Mutating an antibody Fv against a Thermicanus WYL domain-containing protein

The target was a WYL domain-containing protein from Thermicanus.

Target sequence: MRVLLRKALSQQRPIEVIYLDEKGLLTQRVIQVYHFDETHLFGYCFLRREPRTFRLDRILAMTETGKKRSKKIPV

Starting Fv, with heavy and light chains each numbered sequentially: VH: QVQLVQSGAEVKKPGSSVKVSCKASGYTFTGLVIHWVRQAPGQGLEWMGWIVINTGTTQYNEKFKGRVTITADKSTSTAYMELSSLRSEDTAVYYCARFGSLTFYWGQGTTVTVSS VL: DIQMTQSPSSLSASVGDRVTITCKASQNIDDELAWYQQKPGKAPKSLISSASTLQSGVPSRFSGSGSGTDFTLTISSLQPEDFATYFCQQLGTGATTFGQGTKVEIK

Predicted complex (target, then binder):
């Protein structure tokens, strides 16, 4: 997970995650990563269309997105 | 351990601009996000915006959009906040803060006094 | 924007008292809330992250609880050094917001 996050951050490439929200619902999200630490990820969530924070322990799967170069990041 | 050191206090006239610097010491591979927050005398904390140091990506509080510009020099890990068209109500302590682990790690603060 | 409503705005207490401060978010922020202590002339000091995670060097008499919209900071036995202003902050979105503060005073 951290190796992929570090790569995504340095290459400025979005990731795809399967995320478990607090209500126990699974969602697929595309995230442009801005920052991460041992417990949390901060980035732009394309599903919610806003920057937000994600718990790493709620990320069930993570992959690099090679198909999408989204340029709709708020600037 | 990342530490933040801000530039010194400023006294400004109404209508002018101020630019405060915030130098982060310590390197991180996890992304460096610097927030700016101000506190008027006797008042609460007011978020102004943030920047990702390495990419220049920003978000601003709409209250300040048009008057605040947040920039960075990634070679020195330094963020800058410039506030233009100063008014007396802009008198405050201006903090930078590093975001991490769902909290802020604060700089020492920079007092900006707008004297008419 | 997510509004953070903190209560009470001030309180008076004696050394040894149990103090409870609450913070309410205008919408669900999961556990993405921090608590700070601020003394006059100083930058805020982080006490609690992620609603309940005690920061390094913070005494165990401080605790945080809650998730969703309702959050509580508790000081189990107030000490003389705890007279300060306390703030909550939501960090669930990039447009982070603070509660208005709670001043904890002696007596």
């Amino acid at each position: 997970m951290r190796v992929l996050l570090r790569k995504a951050l340095s290459q400025q490439r979005p990731i795809e995650v399967i995320y478990l929200d607090e209500k126990g619902l699974l969602t697929q999200r595309v995230i442009q990563v801005y920052h991460f630490d041992e417990t949390h990820l901060f980035g732009y969530c394309f599903l919610r269309r806003e920057p937000r924070t994600f718990r790493l322990d709620r990320i069930l799967a993570m992959t690099e997105t090679g198909k999408k170069r989204s340029k709709k990041i708020p600037v | 351990q990342v530490q933040l050191v801000q530039s010194g206090a400023e006294v400004k006239k109404p209508g002018s601009s101020v630019k405060v610097s915030c130098k982060a010491s310590g390197y991180t591979f996890t992304g460096l996000v610097i927030h700016w927050v101000r506190q008027a005398p006797g008042q609460g904390l007011e978020w102004m915006g943030w920047i990702v140091i390495n990419t220049g990506t920003t978000q601003y509080n709409e209250k300040f959009k048009g008057r605040v510009t947040i920039t960075a020099d990634k070679s020195t890990s330094t963020a800058y906040m410039e506030l233009s068209s100063l008014r007396s109500e802009d008198t405050a302590v201006y903090y930078c803060a590093r975001f991490g682990s769902l909290t802020f790690y604060w700089g020492q603060g920079t007092t900006v006094t707008v004297s008419s | 924007d997510i509004q953070m409503t903190q209560s009470p705005s001030s309180l008076s207490a004696s050394v040894g008292d149990r103090v409870t401060i609450t913070c309410k978010a205008s919408q669900n922020i999961d556990d993405e809330l921090a608590w700070y202590q601020q003394k006059p002339g100083k930058a805020p000091k982080s006490l609690i992250s992620s609603a309940s995670t005690l920061q390094s060097g913070v005494p165990s008499r401080f605790s945080g609880s809650g998730s969703g919209t309702d959050f509580t900071l508790t000081i189990s036995s107030l000490q003389p050094e705890d007279f300060a202003t306390y703030f909550c902050q939501q960090l669930g979105t990039g447009a982070t917001t603070f509660g208005q503060g709670t001043k904890v005073e002696i007596k």

All structures and binding effects here were predicted from modelled interfaces, and none was measured.

1. We began with heavy F29W, in CDR-H1, where the phenylalanine rested against R6 in a target helix. Our model suggested that the mutation left recognition about the same. The tryptophan kept R6 and also reached target F36, but the added contact brought no evident gain, so the starting design remained the incumbent.

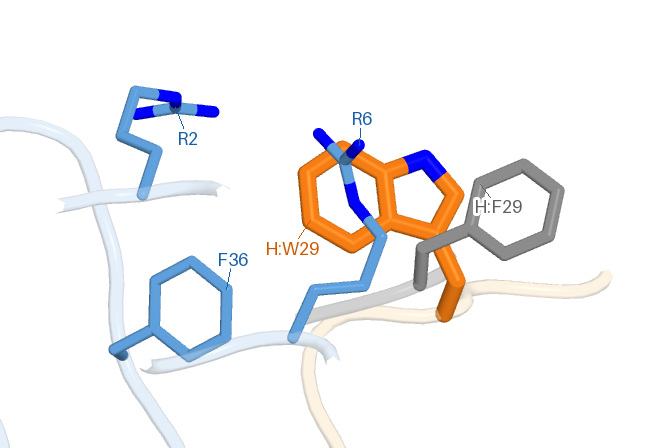
Heavy F29W is shown near target R2, R6 and F36, with the old side chain gray, the new one orange and target residues blue. Here and below, any dashes link polar atoms that lie close in one sampled model; the discussion ignores those that don't recur across predictions.

2. Next we evaluated light S50W, at a CDR-L2 serine that only grazed target H40. This variant was predicted to bind much more weakly than the incumbent. The model could not place it reliably, perhaps because an indole needs more room than there was beside H40.

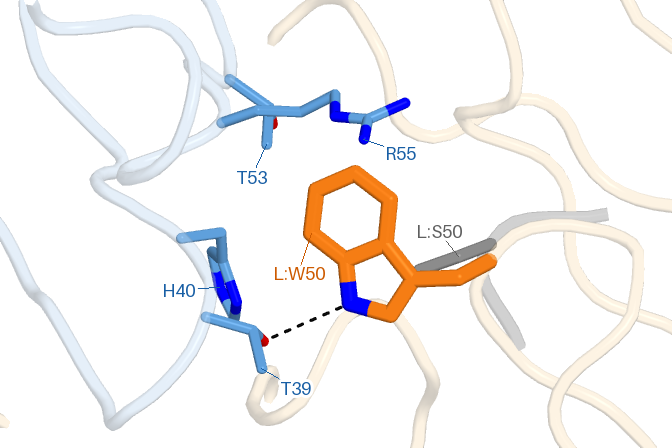
Light S50W is shown with target T39, H40, T53 and R55.

3. Heavy G31L came with heavy F99I. The backbone of G31 hydrogen-bonded to target H35, while F99, in CDR-H3, lay against target H35 and F42. Next to the incumbent, the pair was predicted to bind far worse, with no dependable pose. Crowding at 31 or loss of the ring at 99 could have been responsible.

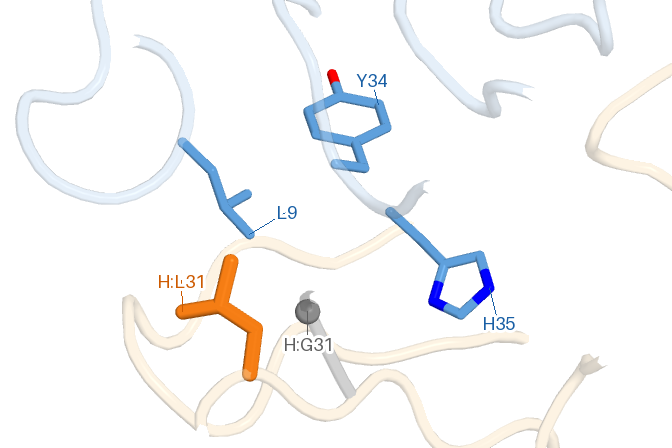
Heavy G31L is shown with target L9, Y34 and H35, the variant overlaid on the earlier design's pose.

4. Heavy T30S was paired with heavy L102P. T30 hydrogen-bonded to target H35 and F36 and leaned on F36, while L102, in CDR-H3, touched target H40 and T53. In the model, these mutations made the binder much less sticky, and its placement was uncertain. Serine drops a methyl group and proline constrains the backbone, but their effects could not be separated.

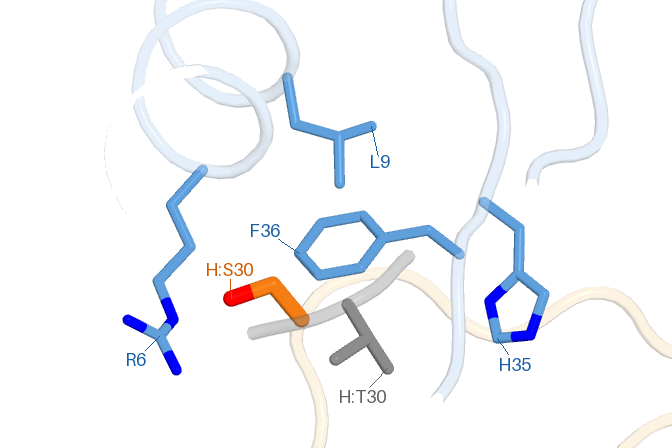
Heavy T30S is shown with target R6, L9, H35 and F36.

5. Heavy L102Y changed only that leucine against target H40 and T53. Our model suggested that it greatly hindered recognition. No convincing complex emerged, possibly because the larger, rigid ring could not fit against these strand residues.

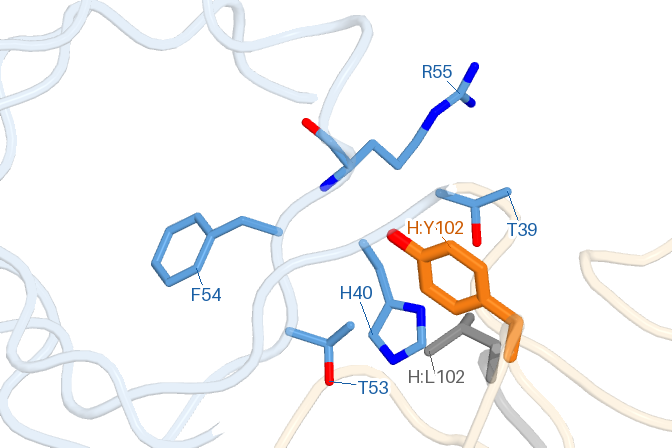
Heavy L102Y is shown with target T39, H40, T53, F54 and R55.

6. We then evaluated light D30E in CDR-L1. The aspartate formed a salt bridge with target R58 while touching the like-charged target E22. The variant was predicted to bind more weakly than the incumbent, and its pose was unsettled. Since the charge was unchanged, the extra methylene may have misplaced the carboxylate between an attractive neighbor and a repulsive one.

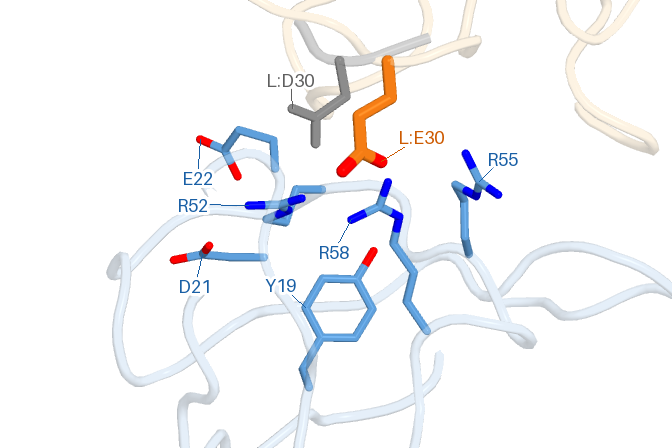
Light D30E is shown with target Y19, D21, E22, R52, R55 and R58.

7. Light G94W altered a CDR-L3 glycine whose backbone hydrogen-bonded to that of target P51. Compared with the incumbent, predicted binding was far worse. There was no trustworthy pose to inspect, but such a close main-chain approach may depend on glycine's small size or flexibility.

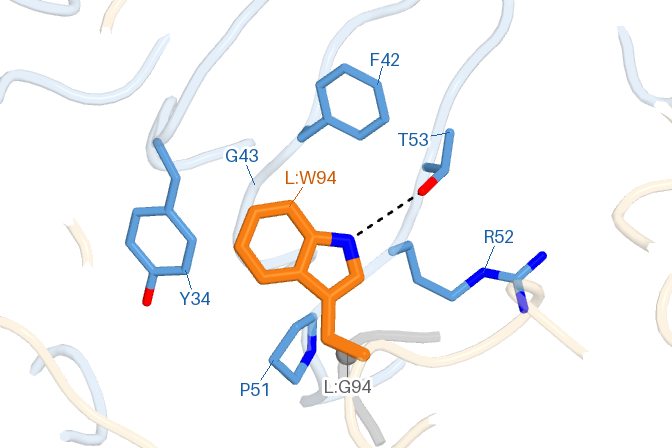
Light G94W is shown with target Y34, F42, G43, P51, R52 and T53.

8. One position earlier, light T93S changed a threonine that just brushed target E50, P51 and R52. By our calculations, it rendered the binder less sticky and left the binding mode in doubt. Those faint contacts did not explain the loss, although the branched side chain may have helped shape CDR-L3.

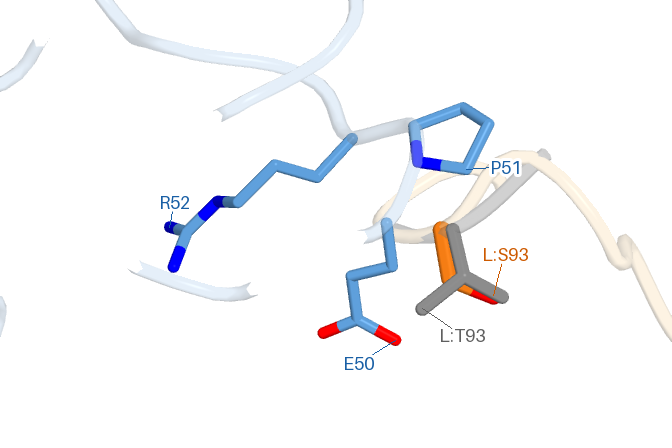
Light T93S is shown with target E50, P51 and R52.

9. Heavy F99T was combined with light D31W. F99 sat against target H35 and F42, and D31, in CDR-L1, made a salt bridge to target R55. Our model suggested that the pair severely hindered recognition, and it found no reliable arrangement. Losing either the aromatic packing or the charge pair might have accounted for this.

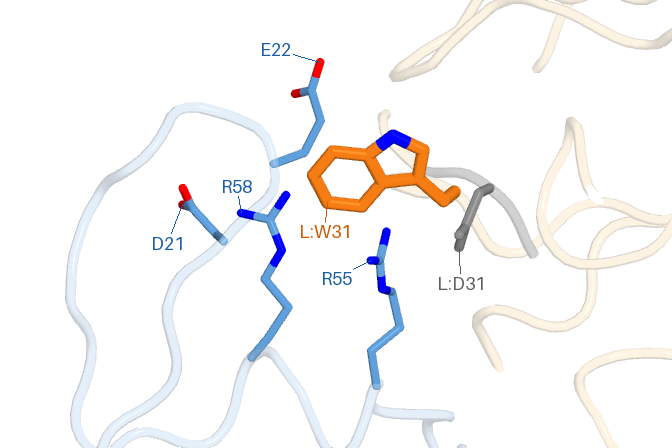
Light D31W is shown with target D21, E22, R55 and R58.

10. We evaluated heavy L102G, removing the side chain that touched target H40 and T53. This variant was predicted to bind much more strongly and became the incumbent. The glycine backbone hydrogen-bonded to H40, as did light S50, and heavy F99 took over the packing on H40 and T53. Some contacts were lost: heavy T30 with target H35, heavy T55 with target Q12, and the light D30 salt bridge to target R58. The leucine had probably kept the surrounding loops from settling around H40.

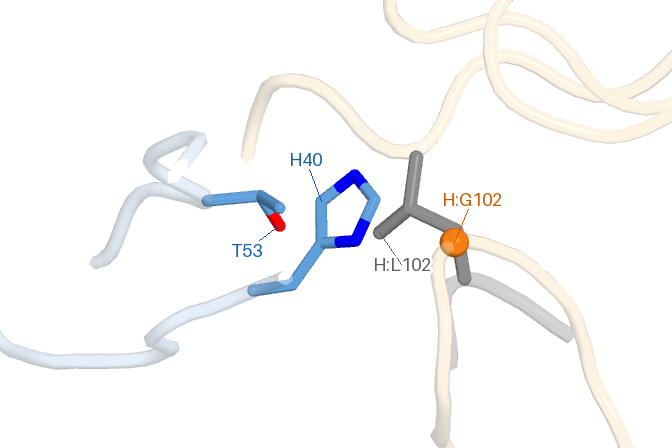
Heavy L102G is shown with target H40 and T53.

11. Heavy G102R replaced the new glycine, whose backbone bonded to target H40. Next to the incumbent, this variant was expected to bind far worse, and it could not be positioned with confidence. Like the tyrosine result, this suggested little room for a side chain at 102.

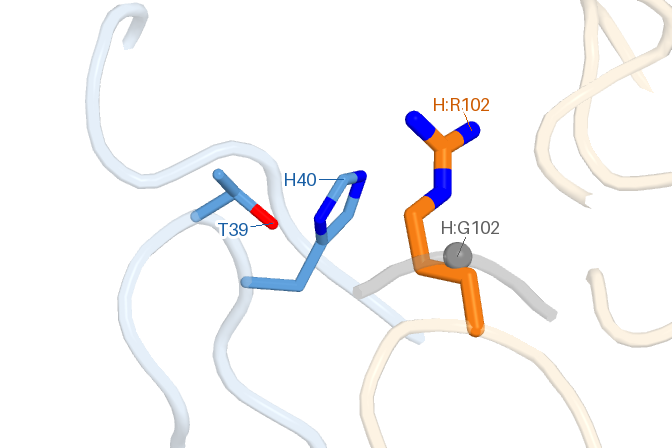
Heavy G102R is shown with target T39 and H40.

12. Heavy S101I changed the neighboring serine, which made a backbone hydrogen bond to D37 in a target loop. In the prediction, it left the binder much less sticky, without a well-defined pose. A branched, greasy side chain probably suited this polar, acidic loop poorly.

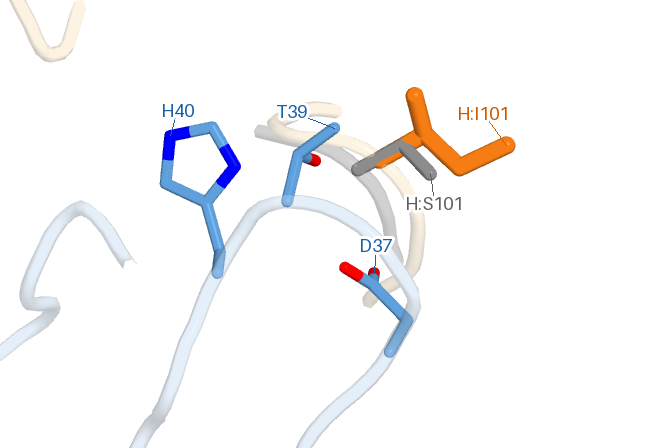
Heavy S101I is shown with target D37, T39 and H40.

13. Heavy S101I was then joined by light S50D. In the incumbent, the first serine bonded through its backbone to target D37, and the second bonded to target H40. Our model suggested that the pair hindered recognition, though less than S101I alone. Both bonds survived, but heavy F99 lost its packing on target H35 and F42, and heavy G102 lost its bond to H40. The aspartate may have partly offset a poorly fitting isoleucine, but it was never tested by itself.

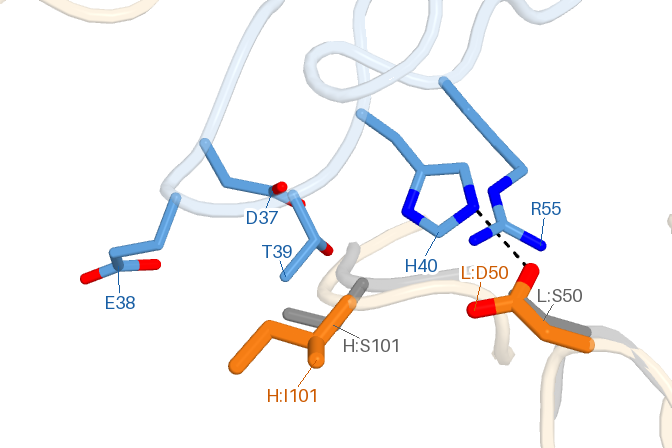
Heavy S101I and light S50D are shown with target D37, E38, T39, H40 and R55.

14. We next evaluated light G92E, at a CDR-L3 glycine paired backbone to backbone with target T53. The variant was predicted to bind more strongly and became the incumbent, carrying heavy L102G with it. The glutamate preserved the backbone bond and added salt bridges to target R48 and R52. It likely helped by supplying a complementary charge without disturbing the strand pairing.

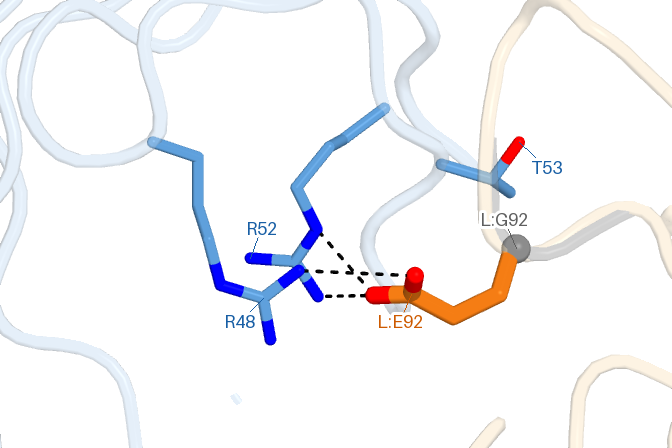
Light G92E is shown with target R48, R52 and T53.

15. Light E32D shortened a CDR-L1 glutamate that hydrogen-bonded to target H40 and rested on target T53. Against the incumbent, the variant was predicted to bind about equally well. The aspartate lost the H40 bond and only skimmed T53, so those contacts apparently contributed little. We kept the glutamate.

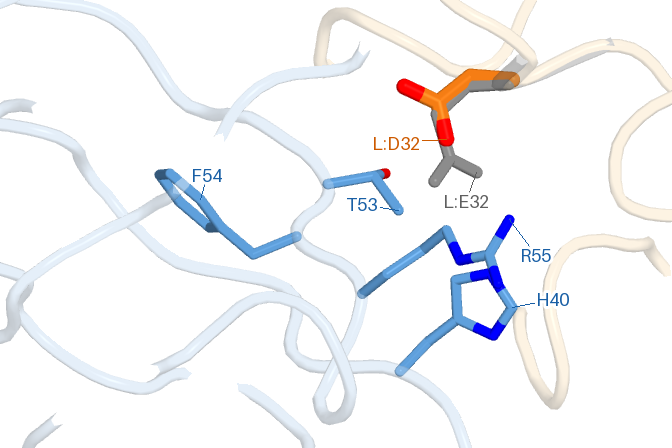
Light E32D is shown with target H40, T53, F54 and R55.

16. Heavy T30L replaced a threonine that touched target F36 and bonded to its backbone through both main chain and hydroxyl. In the model, the binder was hardly more or less sticky. Leucine kept the main-chain bond and the packing, suggesting that the hydroxyl was dispensable. The incumbent stayed.

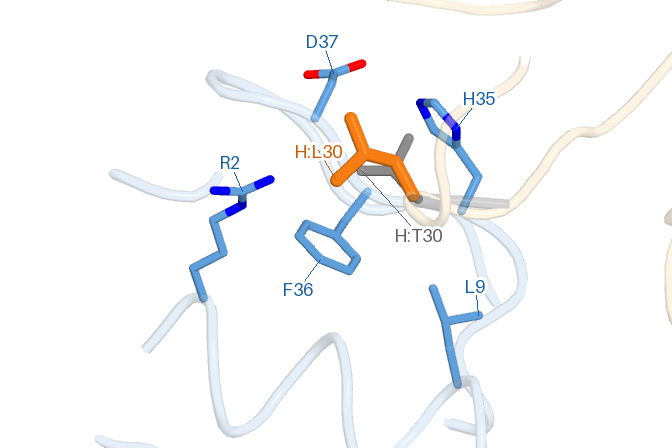
Heavy T30L is shown with target R2, L9, H35, F36 and D37.

17. Heavy T55R came with heavy G100E. T55, in CDR-H2, was again touching target Q12 in the incumbent, and G100, in CDR-H3, had only glancing contact with target H35 and D37. Our model suggested that the pair enhanced recognition, and it became the incumbent. The arginine hydrogen-bonded to Q12 and the backbone of target V75, and lay along target Q32 and Y34. The glutamate pressed against D37 despite their like charges. Heavy S101 gained hydrogen bonds to target D37 and T39, and heavy F99 a backbone bond to H35, while F99 left target F42 and light E32 left target T53. The arginine's reach or a resettled CDR-H3 could explain the gain, but neither mutation was tested alone.

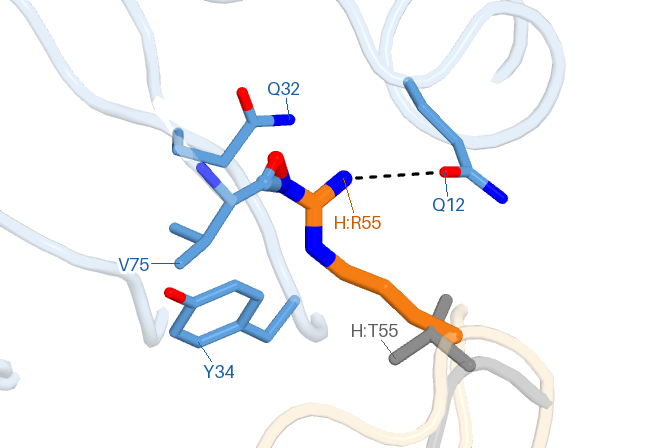
Heavy T55R is shown with target Q12, Q32, Y34 and V75.

That variant was the best overall, combining heavy T55R, G100E and L102G with light G92E. It had a confidently modelled interface and was predicted to bind far better than the starting design.

Final sequence: VH: QVQLVQSGAEVKKPGSSVKVSCKASGYTFTGLVIHWVRQAPGQGLEWMGWIVINRGTTQYNEKFKGRVTITADKSTSTAYMELSSLRSEDTAVYYCARFESGTFYWGQGTTVTVSS VL: DIQMTQSPSSLSASVGDRVTITCKASQNIDDELAWYQQKPGKAPKSLISSASTLQSGVPSRFSGSGSGTDFTLTISSLQPEDFATYFCQQLETGATTFGQGTKVEIK

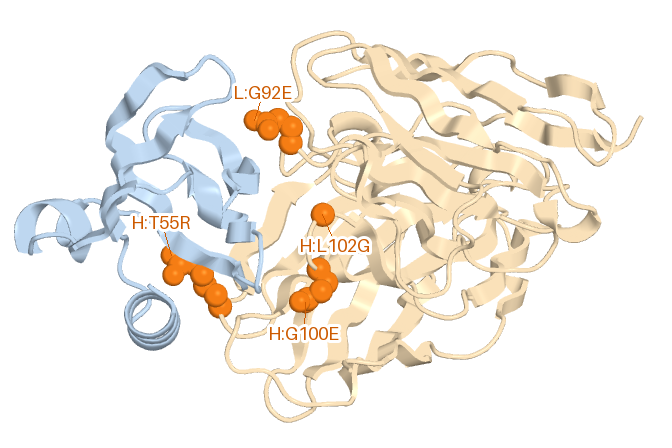
The whole final complex is shown with the target pale blue, the binder pale orange and the side chains that differ from the start as orange spheres.

So what did this target want? The predictions favored a close fit to its strands, with backbone hydrogen bonds from heavy T30 and G31 to target F36 and H35, and from light L91, E92 and G94 to target T53 and P51. Heavy V33, W50 and V52 covered the aromatic patch formed by target Y34 and F42, although they were never varied. Near target H40, the preference was for glycine at heavy 102, with serine at heavy 101 and phenylalanine at heavy 99, the latter changed only in pairs.

The predictions also favored acids facing the target's arginines: glutamate at light 92 for R48 and R52, the short aspartate at light 30 for R58, and probably aspartate at light 31 for R55. Heavy R55 and E100 were supported only as a pair, while heavy 29, heavy 30 and light 32 tolerated substitution without gain. The changes to avoid, according to the model, were bulky side chains at heavy 101, heavy 102, light 50 and light 94, lengthening light D30, and trimming light T93 to serine.